Editing a nanobody against a Taibaiella helix-turn-helix protein

A lone tyrosine stands among hydrophobic neighbours at the binding site of this target, a helix-turn-helix protein from Taibaiella. The structures and binding effects described here are inferred by computation, and none has been observed.

Target sequence: MTIGNRIKAIRMDRNFTQKYIAAALGMSHANYGKFENGKINMSRGRIDLIADLLDVDVAEILAPEQETLQEC

Starting nanobody: EVQLVESGGGLVEAGGSLRLSCVASGLTFSDYSMAWFRQVPGQEREFVSHISEDGSRTYYADSVKGRFTISRDNAKNAMYLQMNELKPDDTAVYYCAAIRKVPLPGGRNAILLFWGQGTQVTVSS

A model of the two together, with the target as the first chain:
């Protein structure tokens, strides 16, 4: 799972639209959407801001999903 | 009416320092986190720094980390950006922003977002 995909899941769980998050980051809605879909990368500073906006520890966003799973 | 007014911009030689200020009115300043963004014409606004409502959490873009320091004084309704070791690449219009999360009916959430008009920072080589 990409960092963008993890943020998408958390944002949806918190009932924020992409529009509101993109605006808070000074990004176009289109570019923010590309980030959530894994098409572009985002700076660490913006990732930290997103974590603060969504009330999660940035480590949960940055941790590989497979570290929480032993085997498939 | 909410107003954010930036000041402290200007022309400075590379290696120099500037301090930007953002003074807010028309809002309860301590309810808002604050941020600095910058913009070069023809590009999207770039995140620079963010500070939480009480000042306990600060965040920086990698390009400015170690050189810029964000602070706030809730008693004066003000936020500041101390910019040291300035580089020509730091040349931009700098905007302050005030950010608050608000709940909406039906369990949705929104972000209240206010922007200042910007202050020009120019770093000559």
């Amino acid at each position: 799972m990409t960092i963008g995909n993890r943020i998408k899941a958390i944002r949806m769980d918190r009932n924020f639209t992409q529009k509101y998050i993109a605006a808070a980051l000074g990004m176009s809605h289109a570019n923010y959407g590309k980030f959530e879909n894994g098409k572009i990368n985002m700076s660490r500073g913006r990732i930290d801001l997103i974590a603060d906006l969504l009330d999660v520890d940035v480590a949960e966003i940055l941790a590989p999903e497979q570290e929480t799973l032993q085997e498939c | 009416e909410v107003q954010l007014v930036e000041s402290g911009g200007g022309l400075v030689e590379a290696g120099g320092s500037l301090r930007l200020s953002c003074v807010a009115s028309g809002l309860t300043f301590s309810d808002y986190s604050m941020a600095w963004f910058r913009q070069v014409p023809g590009q999207e606004r770039e995140f620079v720094s963010h500070i939480s409502e009480d000042g306990s959490r600060t965040y920086y873009a990698d390009s400015v980390k170690g050189r810029f320091t964000i602070s706030r004084d809730n008693a004066k309704n003000a936020m500041y950006l101390q910019m040291n070791e300035l580089k020509p690449d730091d040349t931009a219009v700098y905007y302050c922003a005030a950010i608050r999360k608000v709940p909406l009916p039906g369990g949705r959430n929104a972000i209240l977002l206010f922007w200042g008009q910007g202050t020009q920072v120019t770093v000559s080589s």

Numbering runs sequentially along each chain, without an antibody scheme. Every edited residue belongs to the nanobody, and each variant is compared with the parent sequence, the best design so far.

Problem: Methionine goes in place of Ile99, a CDR3 residue that only grazes target Ala24 and Leu53. What is the consequence for binding?

Solution: Enhanced binding is predicted, and Met99 is kept. It settles against target Ala24, perhaps because an unbranched chain reaches farther. Nanobody Leu104 also meets target Tyr20, while nanobody Trp115 leaves target Gly26.

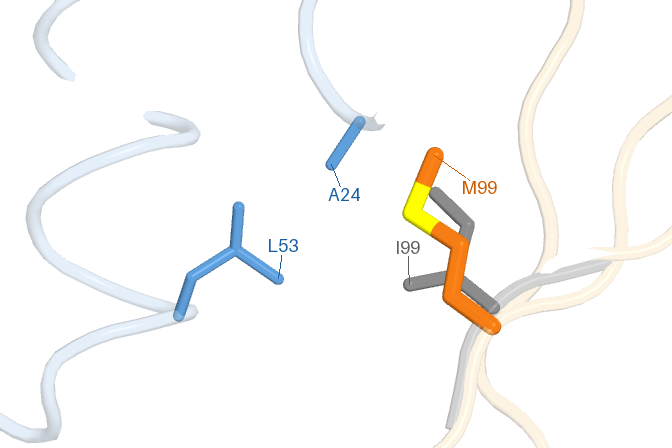
Methionine (orange) in place of Ile99 (gray), with target Ala24 and Leu53 (blue). Here and below, any dashes link polar atoms that lie close in one sampled model; a bond that most other predictions lack is treated as absent in the text.

Problem: Would glycine in place of Leu113, which rests on target Ala23 from CDR3, tighten or loosen the grip?

Solution: Loosen it greatly, by prediction, so Leu113 stays. No reliable bound arrangement emerges. Losing a hydrophobic contact and freeing the backbone may both contribute.

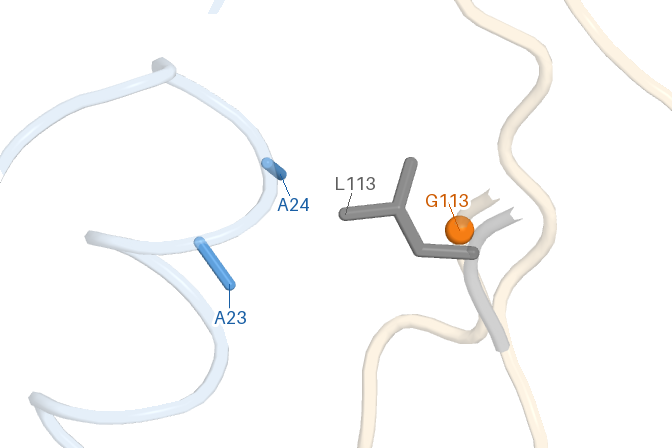
Glycine in place of Leu113, with target Ala23 and Ala24.

Problem: In CDR2, Arg57 forms a salt bridge with target Asp52. Does phenylalanine in its place leave binding unchanged?

Solution: No, predicted binding goes down, and Arg57 stays. The ring finds no lasting partner, and nanobody Leu104 leaves target Tyr20. A new hydrogen bond from nanobody Lys101 to the target's Asp52 backbone apparently cannot replace the charge pair.

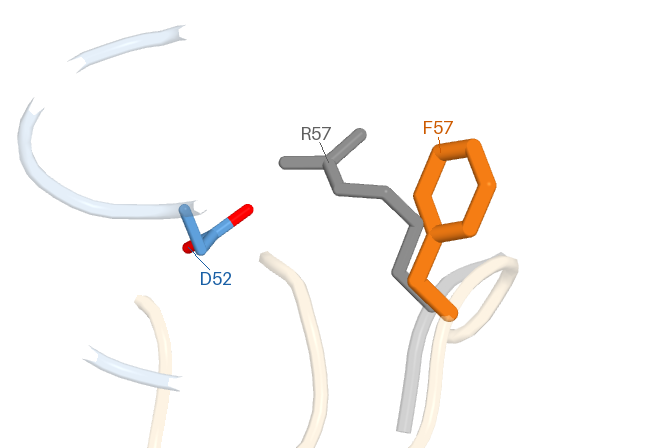
Phenylalanine in place of Arg57, with target Asp52.

Problem: A CDR3 variant has lysine in place of Arg108, which brushes target Asn15 and Thr17, and valine in place of Ile111, which nestles among target Phe16, Tyr20, Ile21, Ala24 and Leu53. Should I worry about binding?

Solution: Yes, it is predicted to worsen, and both edits are dropped. Lys108 still brushes target Asn15, but Val111 retains only Ala24. Lost hydrophobic contact is a plausible cause, though the pair does not separate the edits.

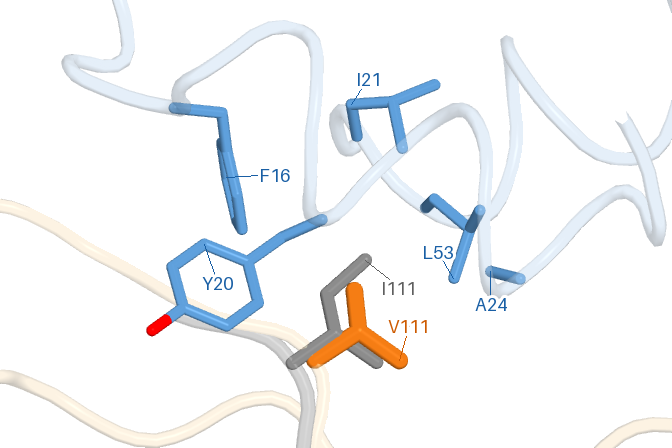
Valine in place of Ile111, with target Phe16, Tyr20, Ile21, Ala24 and Leu53.

Problem: Would tyrosine in place of Met99, which lies against target Ala24, make this binder worse or better?

Solution: Neither, as modelled, so Met99 stays. Tyrosine touches target Ala24 and Leu53 and hydrogen-bonds to the Ala24 backbone. Nanobody His50 gains target Asp52 while nanobody Phe37 loses target Gly26, so gains and losses may cancel.

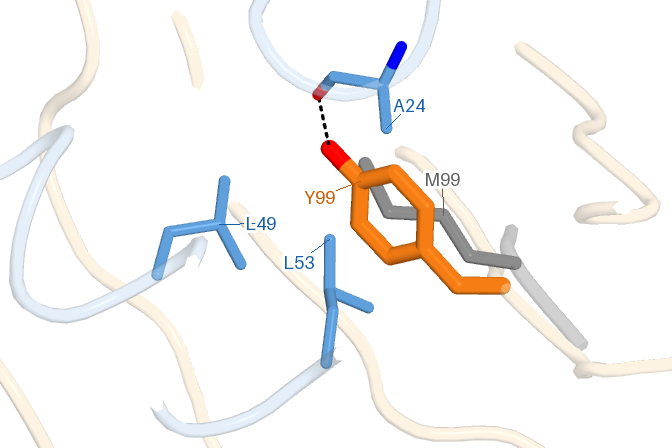
Tyrosine in place of Met99, with target Ala24, Leu49 and Leu53.

Problem: Glutamine goes in place of Tyr59, a CDR2 residue lying against target Asp48 and Asp52, and proline in place of Ile111, in the hydrophobic patch around target Tyr20. What follows for binding?

Solution: Sharply reduced binding is predicted, and neither edit is kept. The complex cannot be modelled with confidence. Proline may distort CDR3, but the loss of the ring at 59 could also matter.

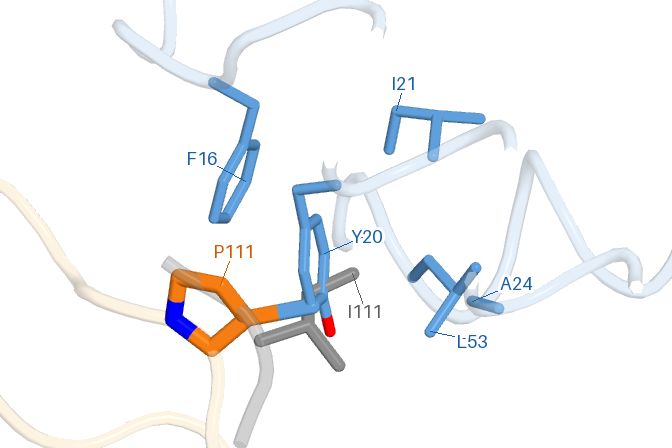
Proline in place of Ile111, with target Phe16, Tyr20, Ile21, Ala24 and Leu53.

Problem: Isoleucine returns in place of Met99, which touches target Ala24, and glycine goes in place of CDR3's Ala110, which touches target Tyr20. Does the grip tighten or loosen?

Solution: It is expected to loosen, so the parent sequence stands. Both new residues merely skim the target, and nanobody Lys101 loses its salt bridge to target Asp55. Undoing the earlier methionine gain probably contributes, while glycine's share is unknown.

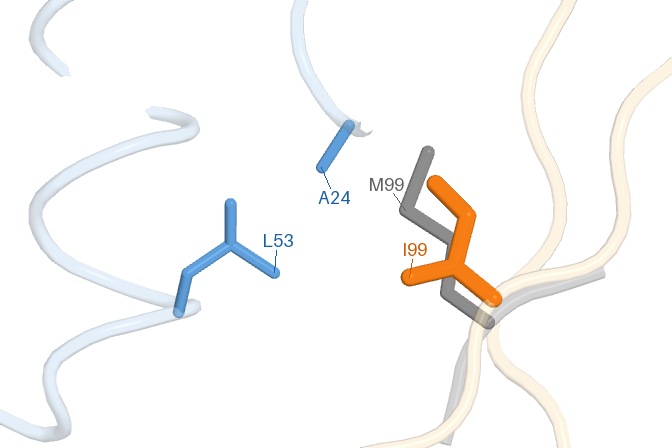
Isoleucine in place of Met99, with target Ala24 and Leu53.

Problem: Does histidine in place of Tyr59, which leans on target Asp48 and Asp52, leave binding unchanged?

Solution: No, predicted binding goes up, and His59 joins the parent sequence. It stays against target Asp48 and hydrogen-bonds to Asp52, suggesting that a smaller polar ring suits this acidic surface. Nanobody His50 also reaches Asp52, and nanobody Glu44 gains a hydrogen bond to target Ser28.

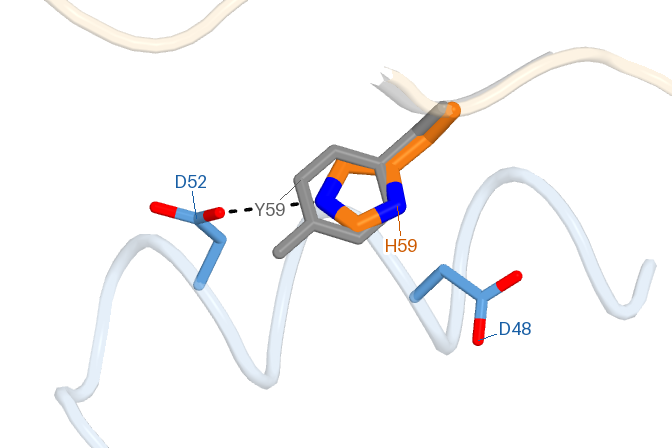
Histidine in place of Tyr59, with target Asp48 and Asp52.

Problem: Leucine goes in place of Arg108, which grazes target Asn15, and phenylalanine in place of Leu113, which rests on target Ala23. Is there cause for concern?

Solution: Yes, binding is predicted to worsen greatly, and both edits are dropped. Leu108 lies against target Asn15 and Phe113 shifts to target Ala24, which nanobody Met99 no longer touches. Framework residues Glu44 and Arg45 lose hydrogen bonds to target Asn31 and Arg46, respectively. The bulky ring may displace the nanobody, though neither edit is tested alone.

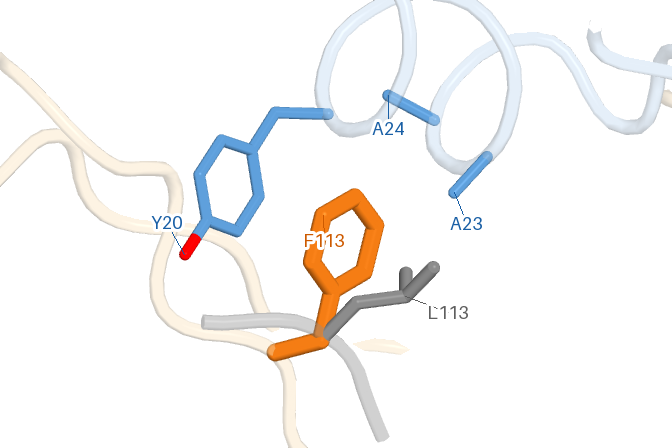
Phenylalanine in place of Leu113, with target Tyr20, Ala23 and Ala24.

Problem: Would asparagine in place of Arg57, the salt-bridge partner of target Asp52, make the binder worse or better?

Solution: Worse, by prediction, so Arg57 remains. Asparagine hardly reaches Asp52, which suggests that polarity cannot stand in for length and positive charge.

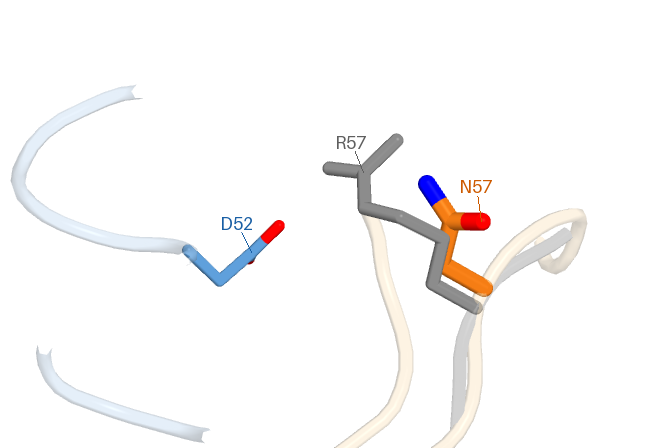
Asparagine in place of Arg57, with target Asp52.

Problem: Valine alone goes in place of Ile111, which now touches target Phe16, Tyr20, Ala24 and Leu53. How does binding respond?

Solution: Greatly reduced binding is predicted, and Ile111 stays. Valine, one carbon smaller, keeps the other contacts but misses target Leu53, probably leaving the patch underfilled.

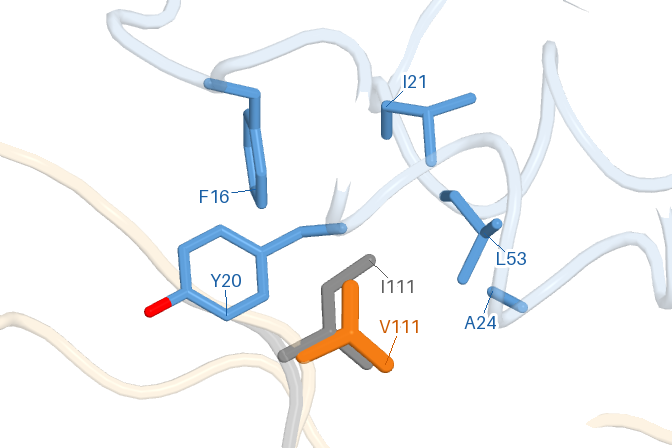
Valine in place of Ile111, with target Phe16, Tyr20, Ile21, Ala24 and Leu53.

Problem: In CDR3, Asn109 hydrogen-bonds to the backbone of target Arg14, pairs backbone to backbone with target Asn15 and touches target Phe16. Would threonine in its place tighten or loosen the grip?

Solution: Loosen it markedly, as computed, so Asn109 stays. The Asn15 and Phe16 contacts survive and nanobody Ile111 gains target Ile21, but the Arg14 bond disappears. Threonine's hydroxyl probably lacks the amide's reach.

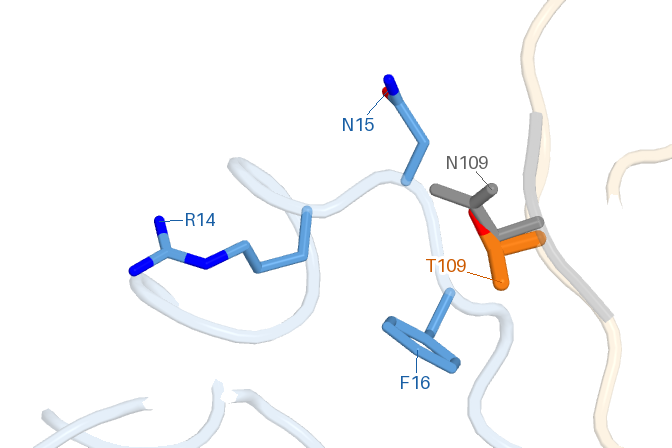
Threonine in place of Asn109, with target Arg14, Asn15 and Phe16.

Problem: Does valine in place of Arg57, which pairs with target Asp52, leave binding unchanged?

Solution: No, predicted binding goes down, and the edit is dropped. Valine makes no stable contact, and nanobody His50 leaves Asp52. Nanobody Met99 gains target Leu49 and nanobody Lys101 bonds to the Asp52 backbone, but the missing salt bridge seems to outweigh both.

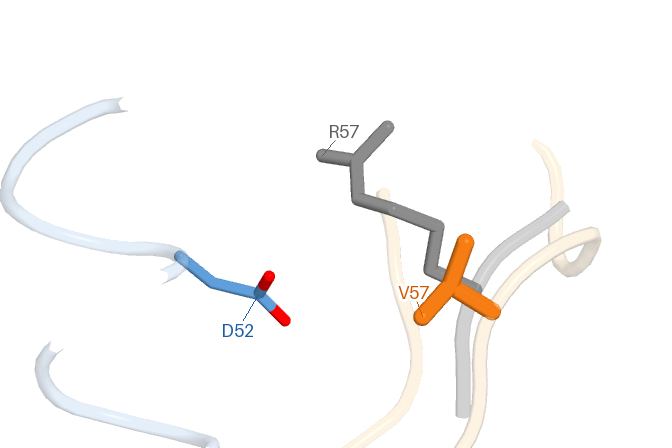
Valine in place of Arg57, with target Asp52.

Problem: Isoleucine goes in place of CDR2's Thr58, which has no lasting target contact, and leucine in place of CDR3's Gly107, whose backbone hydrogen-bonds to target Asn15. Should I worry about binding?

Solution: No, it is predicted to improve, and both edits are carried forward. Ile58 still has no stable partner, Leu107 keeps the backbone bond, and nanobody Glu44 gains contact with target Met27. These contacts do not clearly explain the gain, and neither edit can be credited alone.

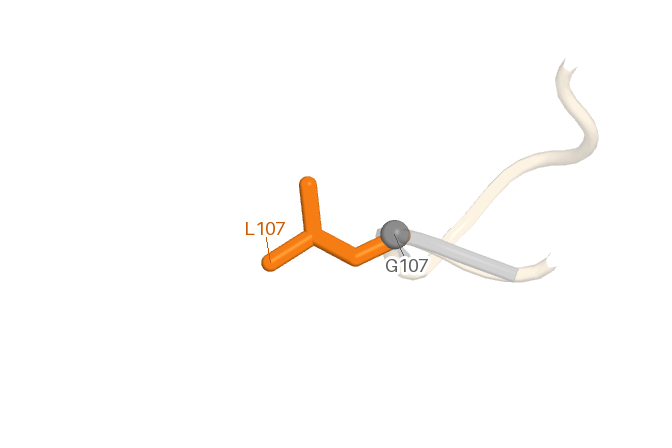
Leucine in place of Gly107, with no target residue near enough to be drawn.

Problem: Would isoleucine in place of Leu113, which sits against target Ala23, make the binder worse or better?

Solution: Much worse, by prediction, so Leu113 stays. Isoleucine touches both target Ala23 and Ala24, nanobody Phe37 regains target Gly26, and nanobody His50 loses target Asp52. The contacts hardly account for so large a drop, though branching next to the backbone may fit poorly.

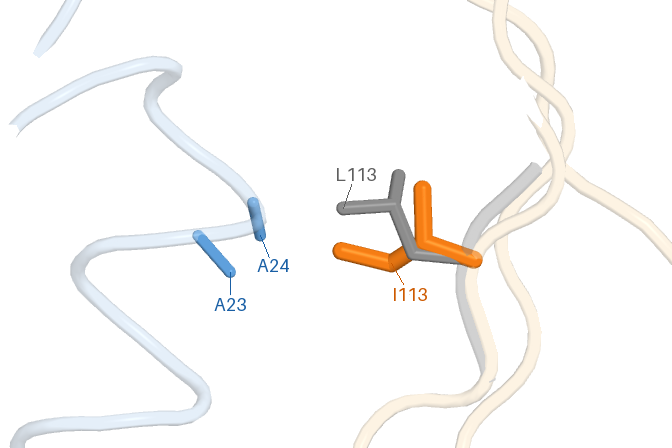
Isoleucine in place of Leu113, with target Ala23 and Ala24.

Problem: Methionine goes in place of Ile111, which contacts target Phe16, Tyr20, Ala24 and Leu53. What is the consequence for binding?

Solution: Greatly reduced binding is predicted, and Ile111 stays. Methionine misses target Phe16, while nanobody His50 and Leu104 lose target Asp52 and Tyr20, respectively. A flexible, unbranched chain probably fills the patch less snugly.

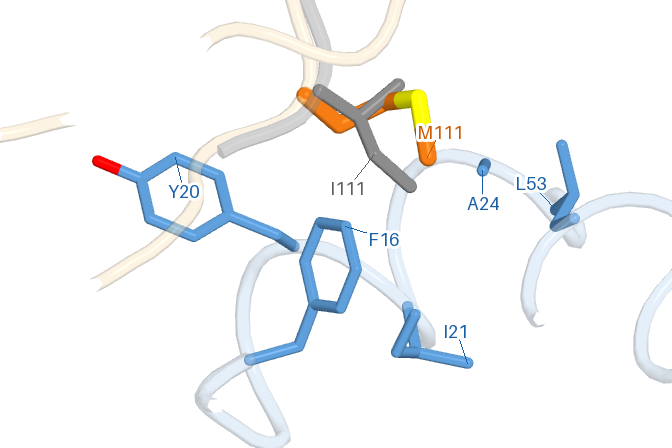
Methionine in place of Ile111, with target Phe16, Tyr20, Ile21, Ala24 and Leu53.

The best design overall carries Ile58, His59, Met99 and Leu107. It is predicted to bind far better than the starting nanobody, with moderate confidence in its modelled interface.

Final sequence: EVQLVESGGGLVEAGGSLRLSCVASGLTFSDYSMAWFRQVPGQEREFVSHISEDGSRIHYADSVKGRFTISRDNAKNAMYLQMNELKPDDTAVYYCAAMRKVPLPGLRNAILLFWGQGTQVTVSS

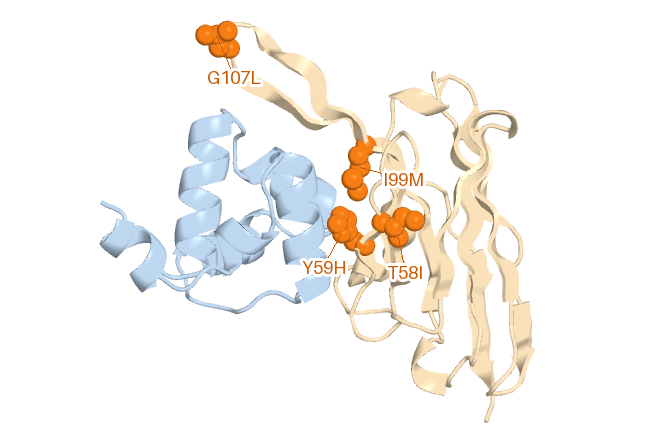
The final complex, with the target pale blue, the nanobody pale orange and the side chains that differ from the start as orange spheres.

What does this target want from a binder? The predictions favor a closely fitted hydrophobic CDR3. Isoleucine at 111 spans target Phe16, Tyr20, Ala24 and Leu53, leucine at 113 rests on target Ala23, and position 99 does best with a side chain that reaches target Ala24, with methionine and tyrosine about equal. Ile58 and Leu107 are favored as a pair, for unclear reasons.

Among polar contacts, the predictions favor asparagine at 109 for the backbone of target Arg14, arginine at 57 for target Asp52, and histidine at 59 beside target Asp48 and Asp52. They disfavor neutral residues at 57, threonine at 109, and smaller or differently shaped side chains at 111 and 113, where even conservative edits carry a large predicted cost.